Mutating a minibinder against a putative pre-16S rRNA nuclease

The target was a bacterial putative pre-16S rRNA nuclease: MPAPGNRRAHGIHPRRSARLPGGPPGPSVRVLGVDFGLRHLGIAVSDETAMLATPLRVLRIASVREAPEAVTDAAEKAGAGSIVVGVPLGLEGEERRKEVRRVERFAHALRKRSGLEVFLVDESLSTREAGRQGHAQAAAVILQRWLDRPRTSKGAKA

The starting binder was: DVFFFRLGGMIVYFEVKDDGSVKLDPSEFSSVEEAKEWIAENGSEKEILQAAKDVVEDIIEEYGPENVPEQTLEYVRNFFKDVLEEYLKRKAAQ

Backbone model:
Amino acid sequence: MPAPGNRRAHGIHPRRSARLPGGPPGPSVRVLGVDFGLRHLGIAVSDETAMLATPLRVLRIASVREAPEAVTDAAEKAGAGSIVVGVPLGLEGEERRKEVRRVERFAHALRKRSGLEVFLVDESLSTREAGRQGHAQAAAVILQRWLDRPRTSKGAKA
Amino acid sequence: DVFFFRLGGMIVYFEVKDDGSVKLDPSEFSSVEEAKEWIAENGSEKEILQAAKDVVEDIIEEYGPENVPEQTLEYVRNFFKDVLEEYLKRKAAQ
């Protein structure tokens, strides 16, 4: 009887499905959506076909330094192949500048830690409305906007 | 920890190591001096000052004012001081 363990033995590849020899069918199309905050991270996840975003949970953090590891863990557990992070709207001037810079630093650290592509999406008024319901709901709006964007087959090269 | 600024269509990264030392992250430049010269040539005074402010503020926010390694801020401030001096030198030569 083959070992009951899974075929995802360690390889030299990062967290993506391209690792040898645990090469399952093609890379995951699941996408994780993130509503980044100083004390809370809203998490949403797409279905396996990357068509529909649903809220997943809210992660509490003691400091923003914890965020890249926490989101990396969430992405791994969800089987996500890429991550989307919202860029806030509605702030003005210096406050917006500071918040955008926090998101960009988070995204950079997250790319480095996770080895996944991380995309930034401008938030909308719909995102702000969803945020009144909760951080996971805001993350789902962020993710759905990215999933609904026009795509081309040329993005599949490579 | 990594900190950055944007200037002239480029993103420049500083890597702050565990001991507080700083290095310019490898990218488009072969040396720190080349980076300073490029920024001075391609940036405005306003952009250079804003970049310095952004990076210093981000570092203080990340570590907290009590916990910022002194050598970290010293490196960044000296980096931008050198850039601004080079910028002003080039402007005076125009």

All structures and outcomes here were computed predictions, untested by experiment.

1. The first mutant carried E62K in the binder's second helix, where E62 had formed salt bridges with target R65 and R105. It was a far poorer predicted binder than the starting design, which remained the incumbent. No reliable binding pose emerged, probably because lysine placed a positive charge between these arginines.

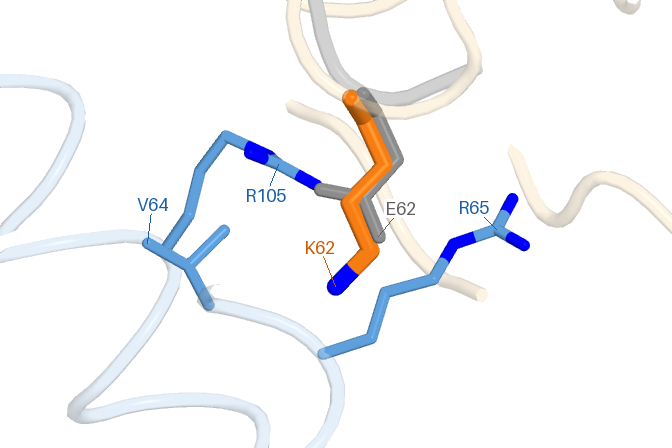
E62K overlaid on the earlier pose, with the old side chain gray, the new one orange, and target V64, R65 and R105 blue. The close-ups each come from a single predicted structure, whose polar contacts are dashed; some don't hold up in repeat predictions, and the text doesn't count them.

2. E61I and Y63Q altered the same helix, where E61 had paired with target R102 and Y63 had rested against target R65. The predicted loss was large. The mutant could not be placed with confidence, and losing either the salt bridge or the aromatic contact may have been responsible.

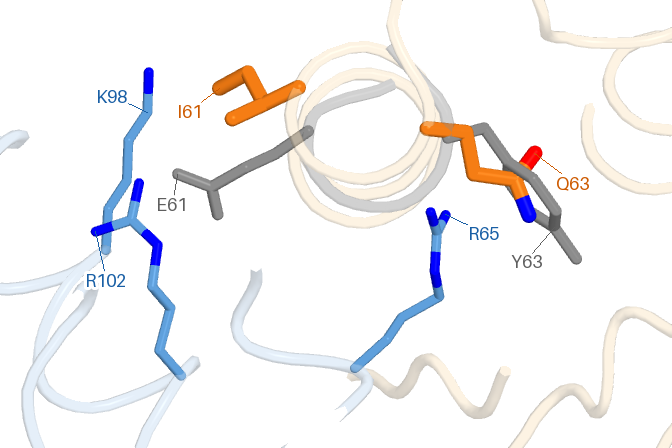
E61I and Y63Q with target R65, K98 and R102.

3. E62D shortened the binder acid that bridged target R65 and R105. Predicted affinity was essentially unchanged, so E62 stayed. Aspartate kept both salt bridges and lay against both arginines, suggesting that these flexible partners could accommodate a shorter acid.

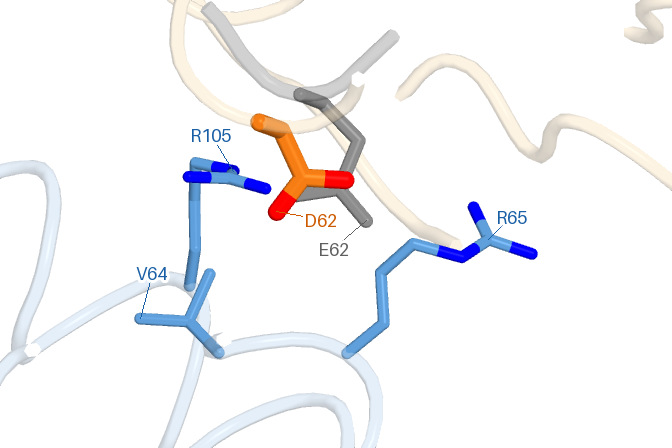
E62D with target V64, R65 and R105.

4. D25E lengthened a binder loop residue that had no lasting target contact, while E62V removed the acid paired with target R65 and R105. This mutant outperformed in silico and became the incumbent. E25 hydrogen-bonded to target H108 and formed a salt bridge with target K112. V62 still touched R65, and binder D58 and E61 took up salt bridges to R105. Longer reach in the loop plausibly helped while neighboring acids covered for E62, though neither mutation was tested alone.

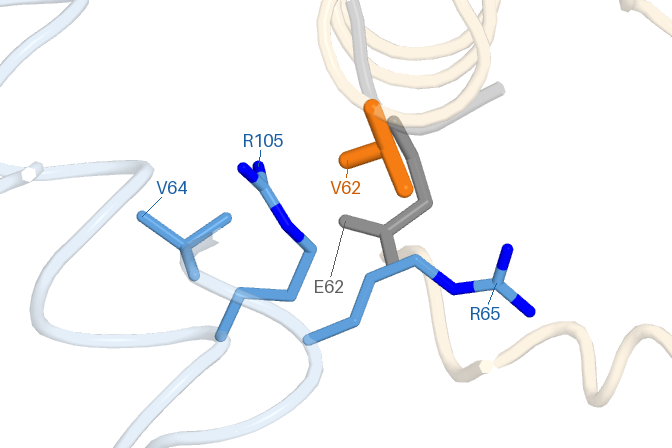
E62V with target V64, R65 and R105.

5. D54K and V55E changed the binder's second helix, where D54 had bridged target R97 and R101, and V55 had only grazed R101. Together they were expected to reduce affinity sharply. No dependable pose was found. Lysine facing arginines was a likely cause, although a new charge at position 55 could also have disturbed the binder.

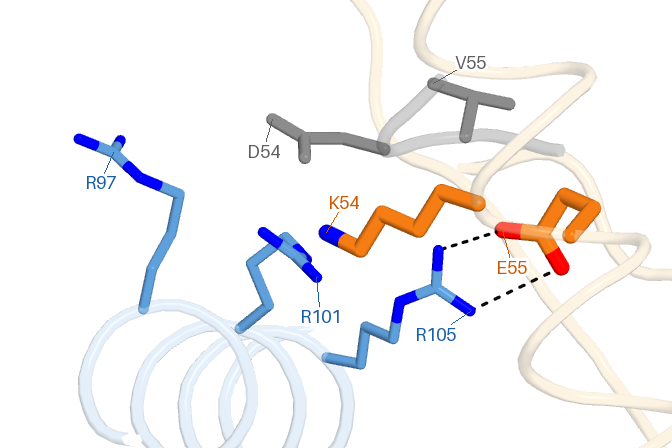
D54K and V55E with target R97, R101 and R105.

6. E25R and Q50F replaced the binder glutamate engaging target H108 and K112 and the glutamine lying against target R97. The mutant underperformed in silico. R25 merely brushed H108, F50 found no stable partner, and binder Y13 lost its H108 contact. Fresh contacts from binder V62 and Y63 apparently could not compensate.

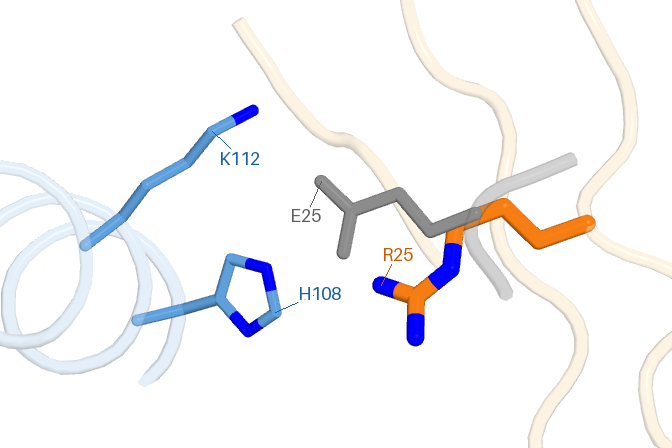
E25R with target H108 and K112.

7. F4Y added a hydroxyl in the binder's first strand, where F4 had nestled against target R101, E104 and R105 and made a backbone hydrogen bond to R101. The result was a predicted loss. Y4 kept those neighbors and hydrogen-bonded to E104, but the backbone bond disappeared. Accommodating the hydroxyl may have shifted the strand.

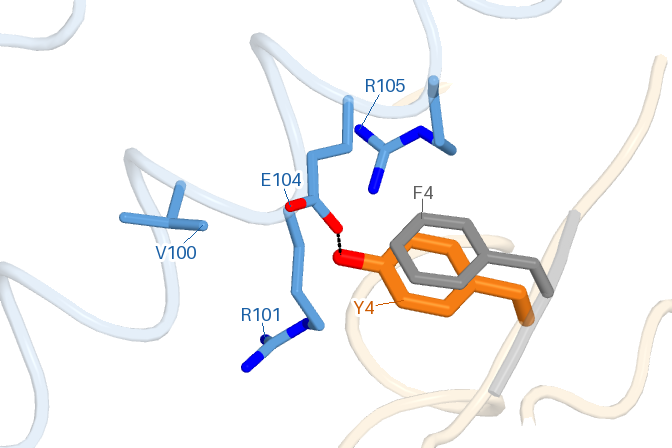
F4Y with target V100, R101, E104 and R105.

8. D1E and V2Q modified the start of that strand, where D1 had paired with target R65 and V2 had touched target H108. The mutant performed about as well in silico as the incumbent and was not kept. E1 and Q2 made the same contacts as their predecessors, which probably explained the tie.

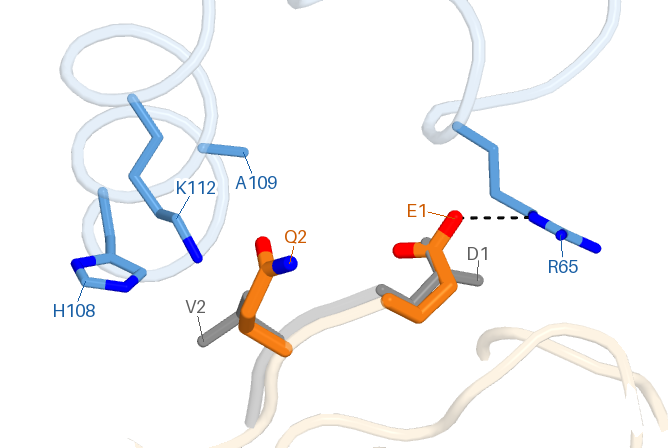
D1E and V2Q with target R65, H108, A109 and K112.

9. D1Q neutralized the binder acid paired with target R65, and F4P replaced the ring lying against target R101, E104 and R105. A large predicted loss followed. Q1 touched R65 without a salt bridge, P4 retained only R105, and binder D54 lost its bridge to target R97. Proline lacks both an aromatic ring and a backbone NH, so it plausibly suited this strand poorly, but the missing charge may also have mattered.

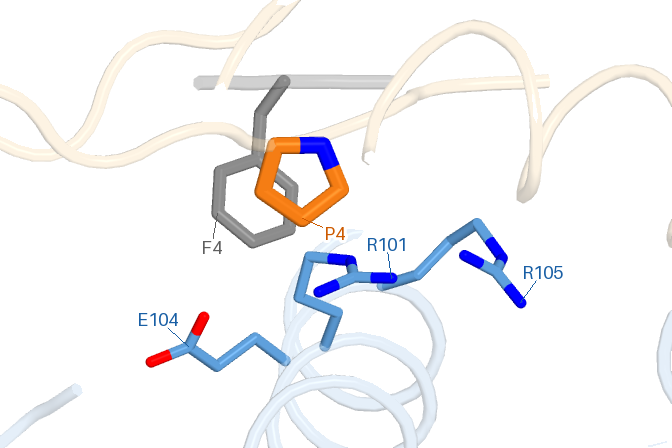
F4P with target R101, E104 and R105.

10. D54F came with E57D. Binder D54 had bridged target R97 and R101, while E57 had paired with target K98 and sat near the like-charged target E94. The mutant underperformed badly in silico and had no trustworthy pose. As in mutant 5, losing D54 was the natural suspect, but a second mutation again prevented a firm assignment.

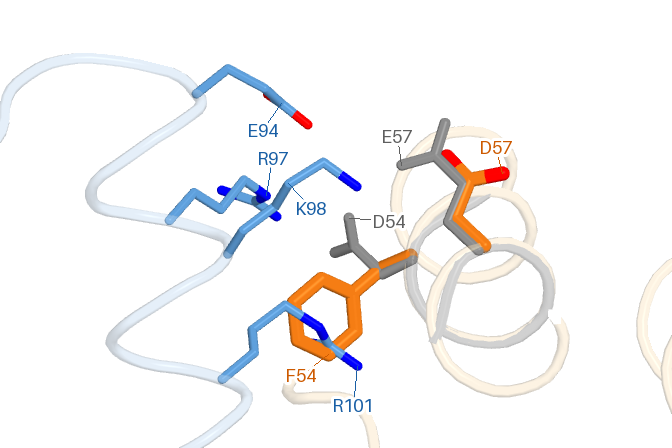
D54F and E57D overlaid on the earlier pose, with target E94, R97, K98 and R101.

11. V2F enlarged a binder side chain that had contacted only target H108. The mutation was expected to enhance affinity and was carried forward. F2 reached across target H108, A109 and K112, although binder Q50 lost contact with target R97. The broad ring probably covered this stretch of helix more fully than valine could.

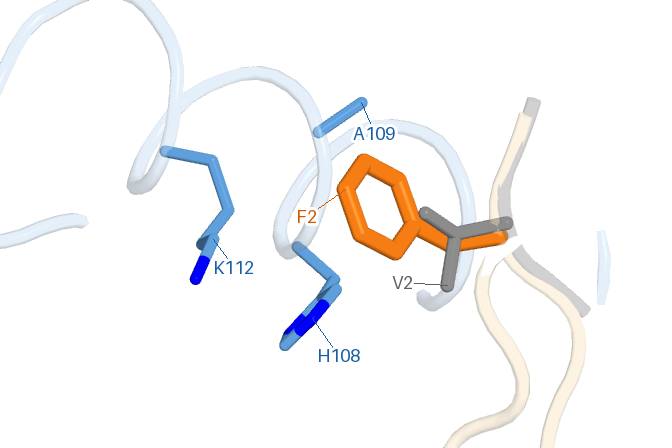
V2F with target H108, A109 and K112.

12. Y13V removed a ring in the binder's second strand that had leaned on target H108. This made a much poorer predicted binder. V13 hardly reached H108, and binder F4 lost both its packing and its backbone hydrogen bond with target R101. The tyrosine may therefore have helped position the first strand, a role that new contacts from binder E57 and Y63 seemingly could not replace.

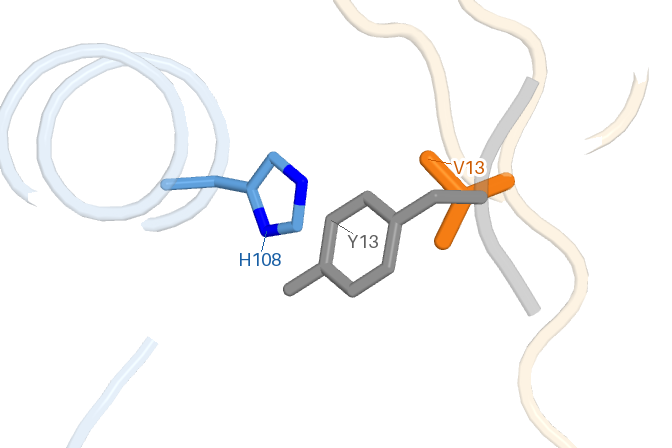
Y13V with target H108.

13. F2V and Y63L replaced the binder ring spanning target H108, A109 and K112 and a tyrosine that by then only skimmed target R65. The pair was expected to reduce affinity. V2 contacted just H108, binder Q50 returned to target R97, and L63 remained marginal. This mirrored mutant 11, pointing to the loss of F2 as the likely cause.

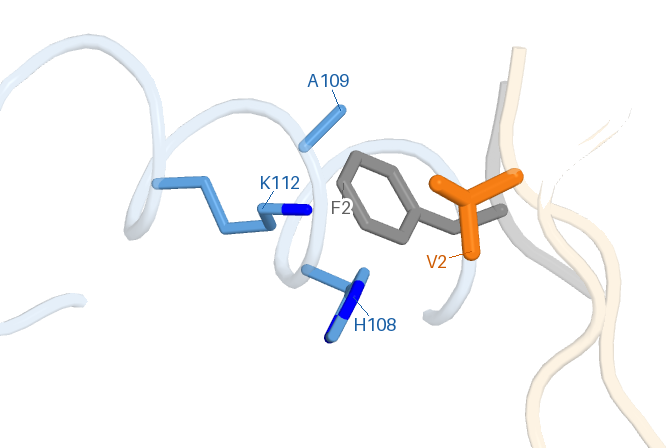
F2V with target H108, A109 and K112.

14. F3Y and F4S changed adjacent binder rings: F3 had lain against target R105, and F4 against target R101, E104 and R105. The mutant was a poorer predicted binder. Y3 preserved its contact, but S4 scarcely touched the target and lacked the backbone hydrogen bond, while binder E61 lost its bridge to R105. Serine was probably too small, though F3Y could have contributed.

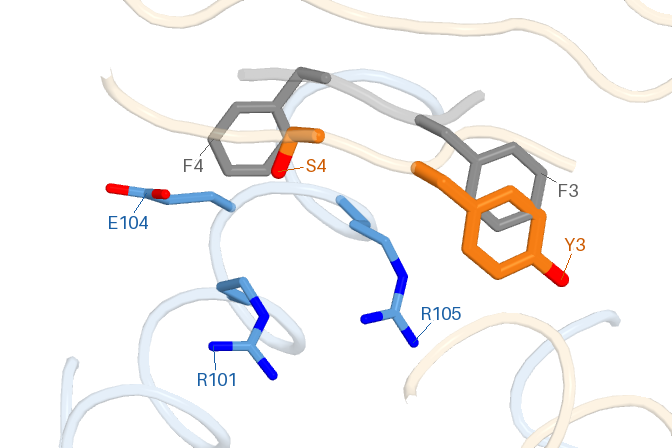
F3Y and F4S with target R101, E104 and R105.

15. K53L, in the binder's second helix, and P69K, in a loop, changed residues with no persistent target contact in the incumbent. They brought a predicted gain, and both were kept. Neither new side chain engaged the target steadily, although binder Y63 settled back against target R65. The contacts did not clearly explain the improvement.

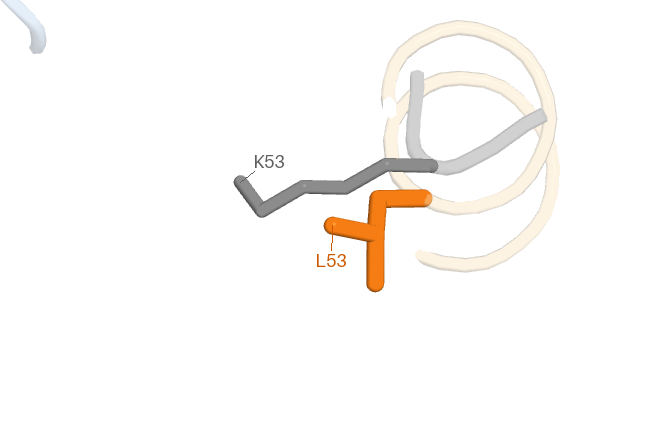
K53L, with no target residue near enough to draw.

16. D1R reversed the binder charge paired with target R65, and F2V removed the ring covering target H108, A109 and K112. The mutant underperformed by a wide margin in silico, leaving the incumbent in place. No convincing pose remained. Because earlier designs had docked with V2, repulsion between binder R1 and target R65 probably added to the cost of losing the ring.

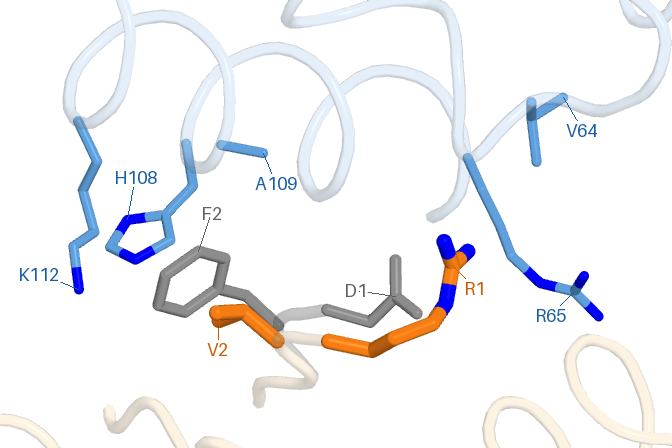
D1R and F2V with target V64, R65, H108, A109 and K112.

The best design overall was mutant 15, a far better predicted binder than the start, carrying V2F, D25E, K53L, E62V and P69K: DFFFFRLGGMIVYFEVKDDGSVKLEPSEFSSVEEAKEWIAENGSEKEILQAALDVVEDIIEVYGPENVKEQTLEYVRNFFKDVLEEYLKRKAAQ

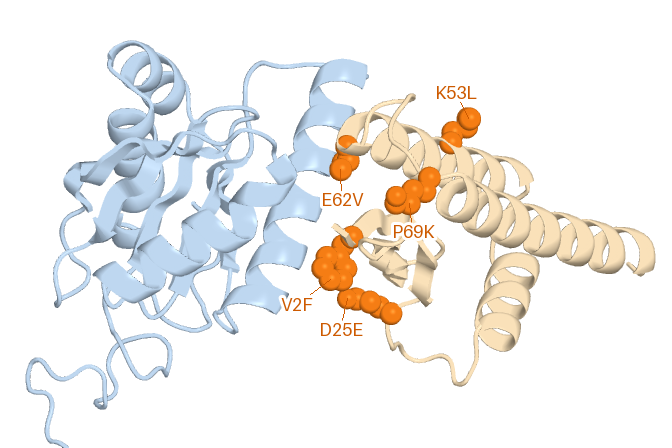
The final complex, with the target pale blue, the binder pale orange, and side chains differing from the start as orange spheres.

Against this largely basic helical surface, the predictions favored acids combined with aromatic rings. In the final model, binder D1 and D18 paired with target R65, while binder D54, D58 and E61 together engaged target R97, R101, R102 and R105. Binder E25 reached target H108 and K112, and binder R6 complemented the acidic target E104. Binder position 62 accepted either acid or, alongside D25E, valine.

Among the rings, the predictions favored binder F2 across target H108, A109 and K112, binder Y13 against H108, and binder F4 against target R101, E104 and R105 with its backbone hydrogen bond intact. They argued against shrinking these rings, adding a hydroxyl at position 4, or placing lysine at 62. On the less direct evidence of paired mutations, they also disfavored proline at 4, removing the acids at 54 and 61, and positive charges at 1, 25 and 54.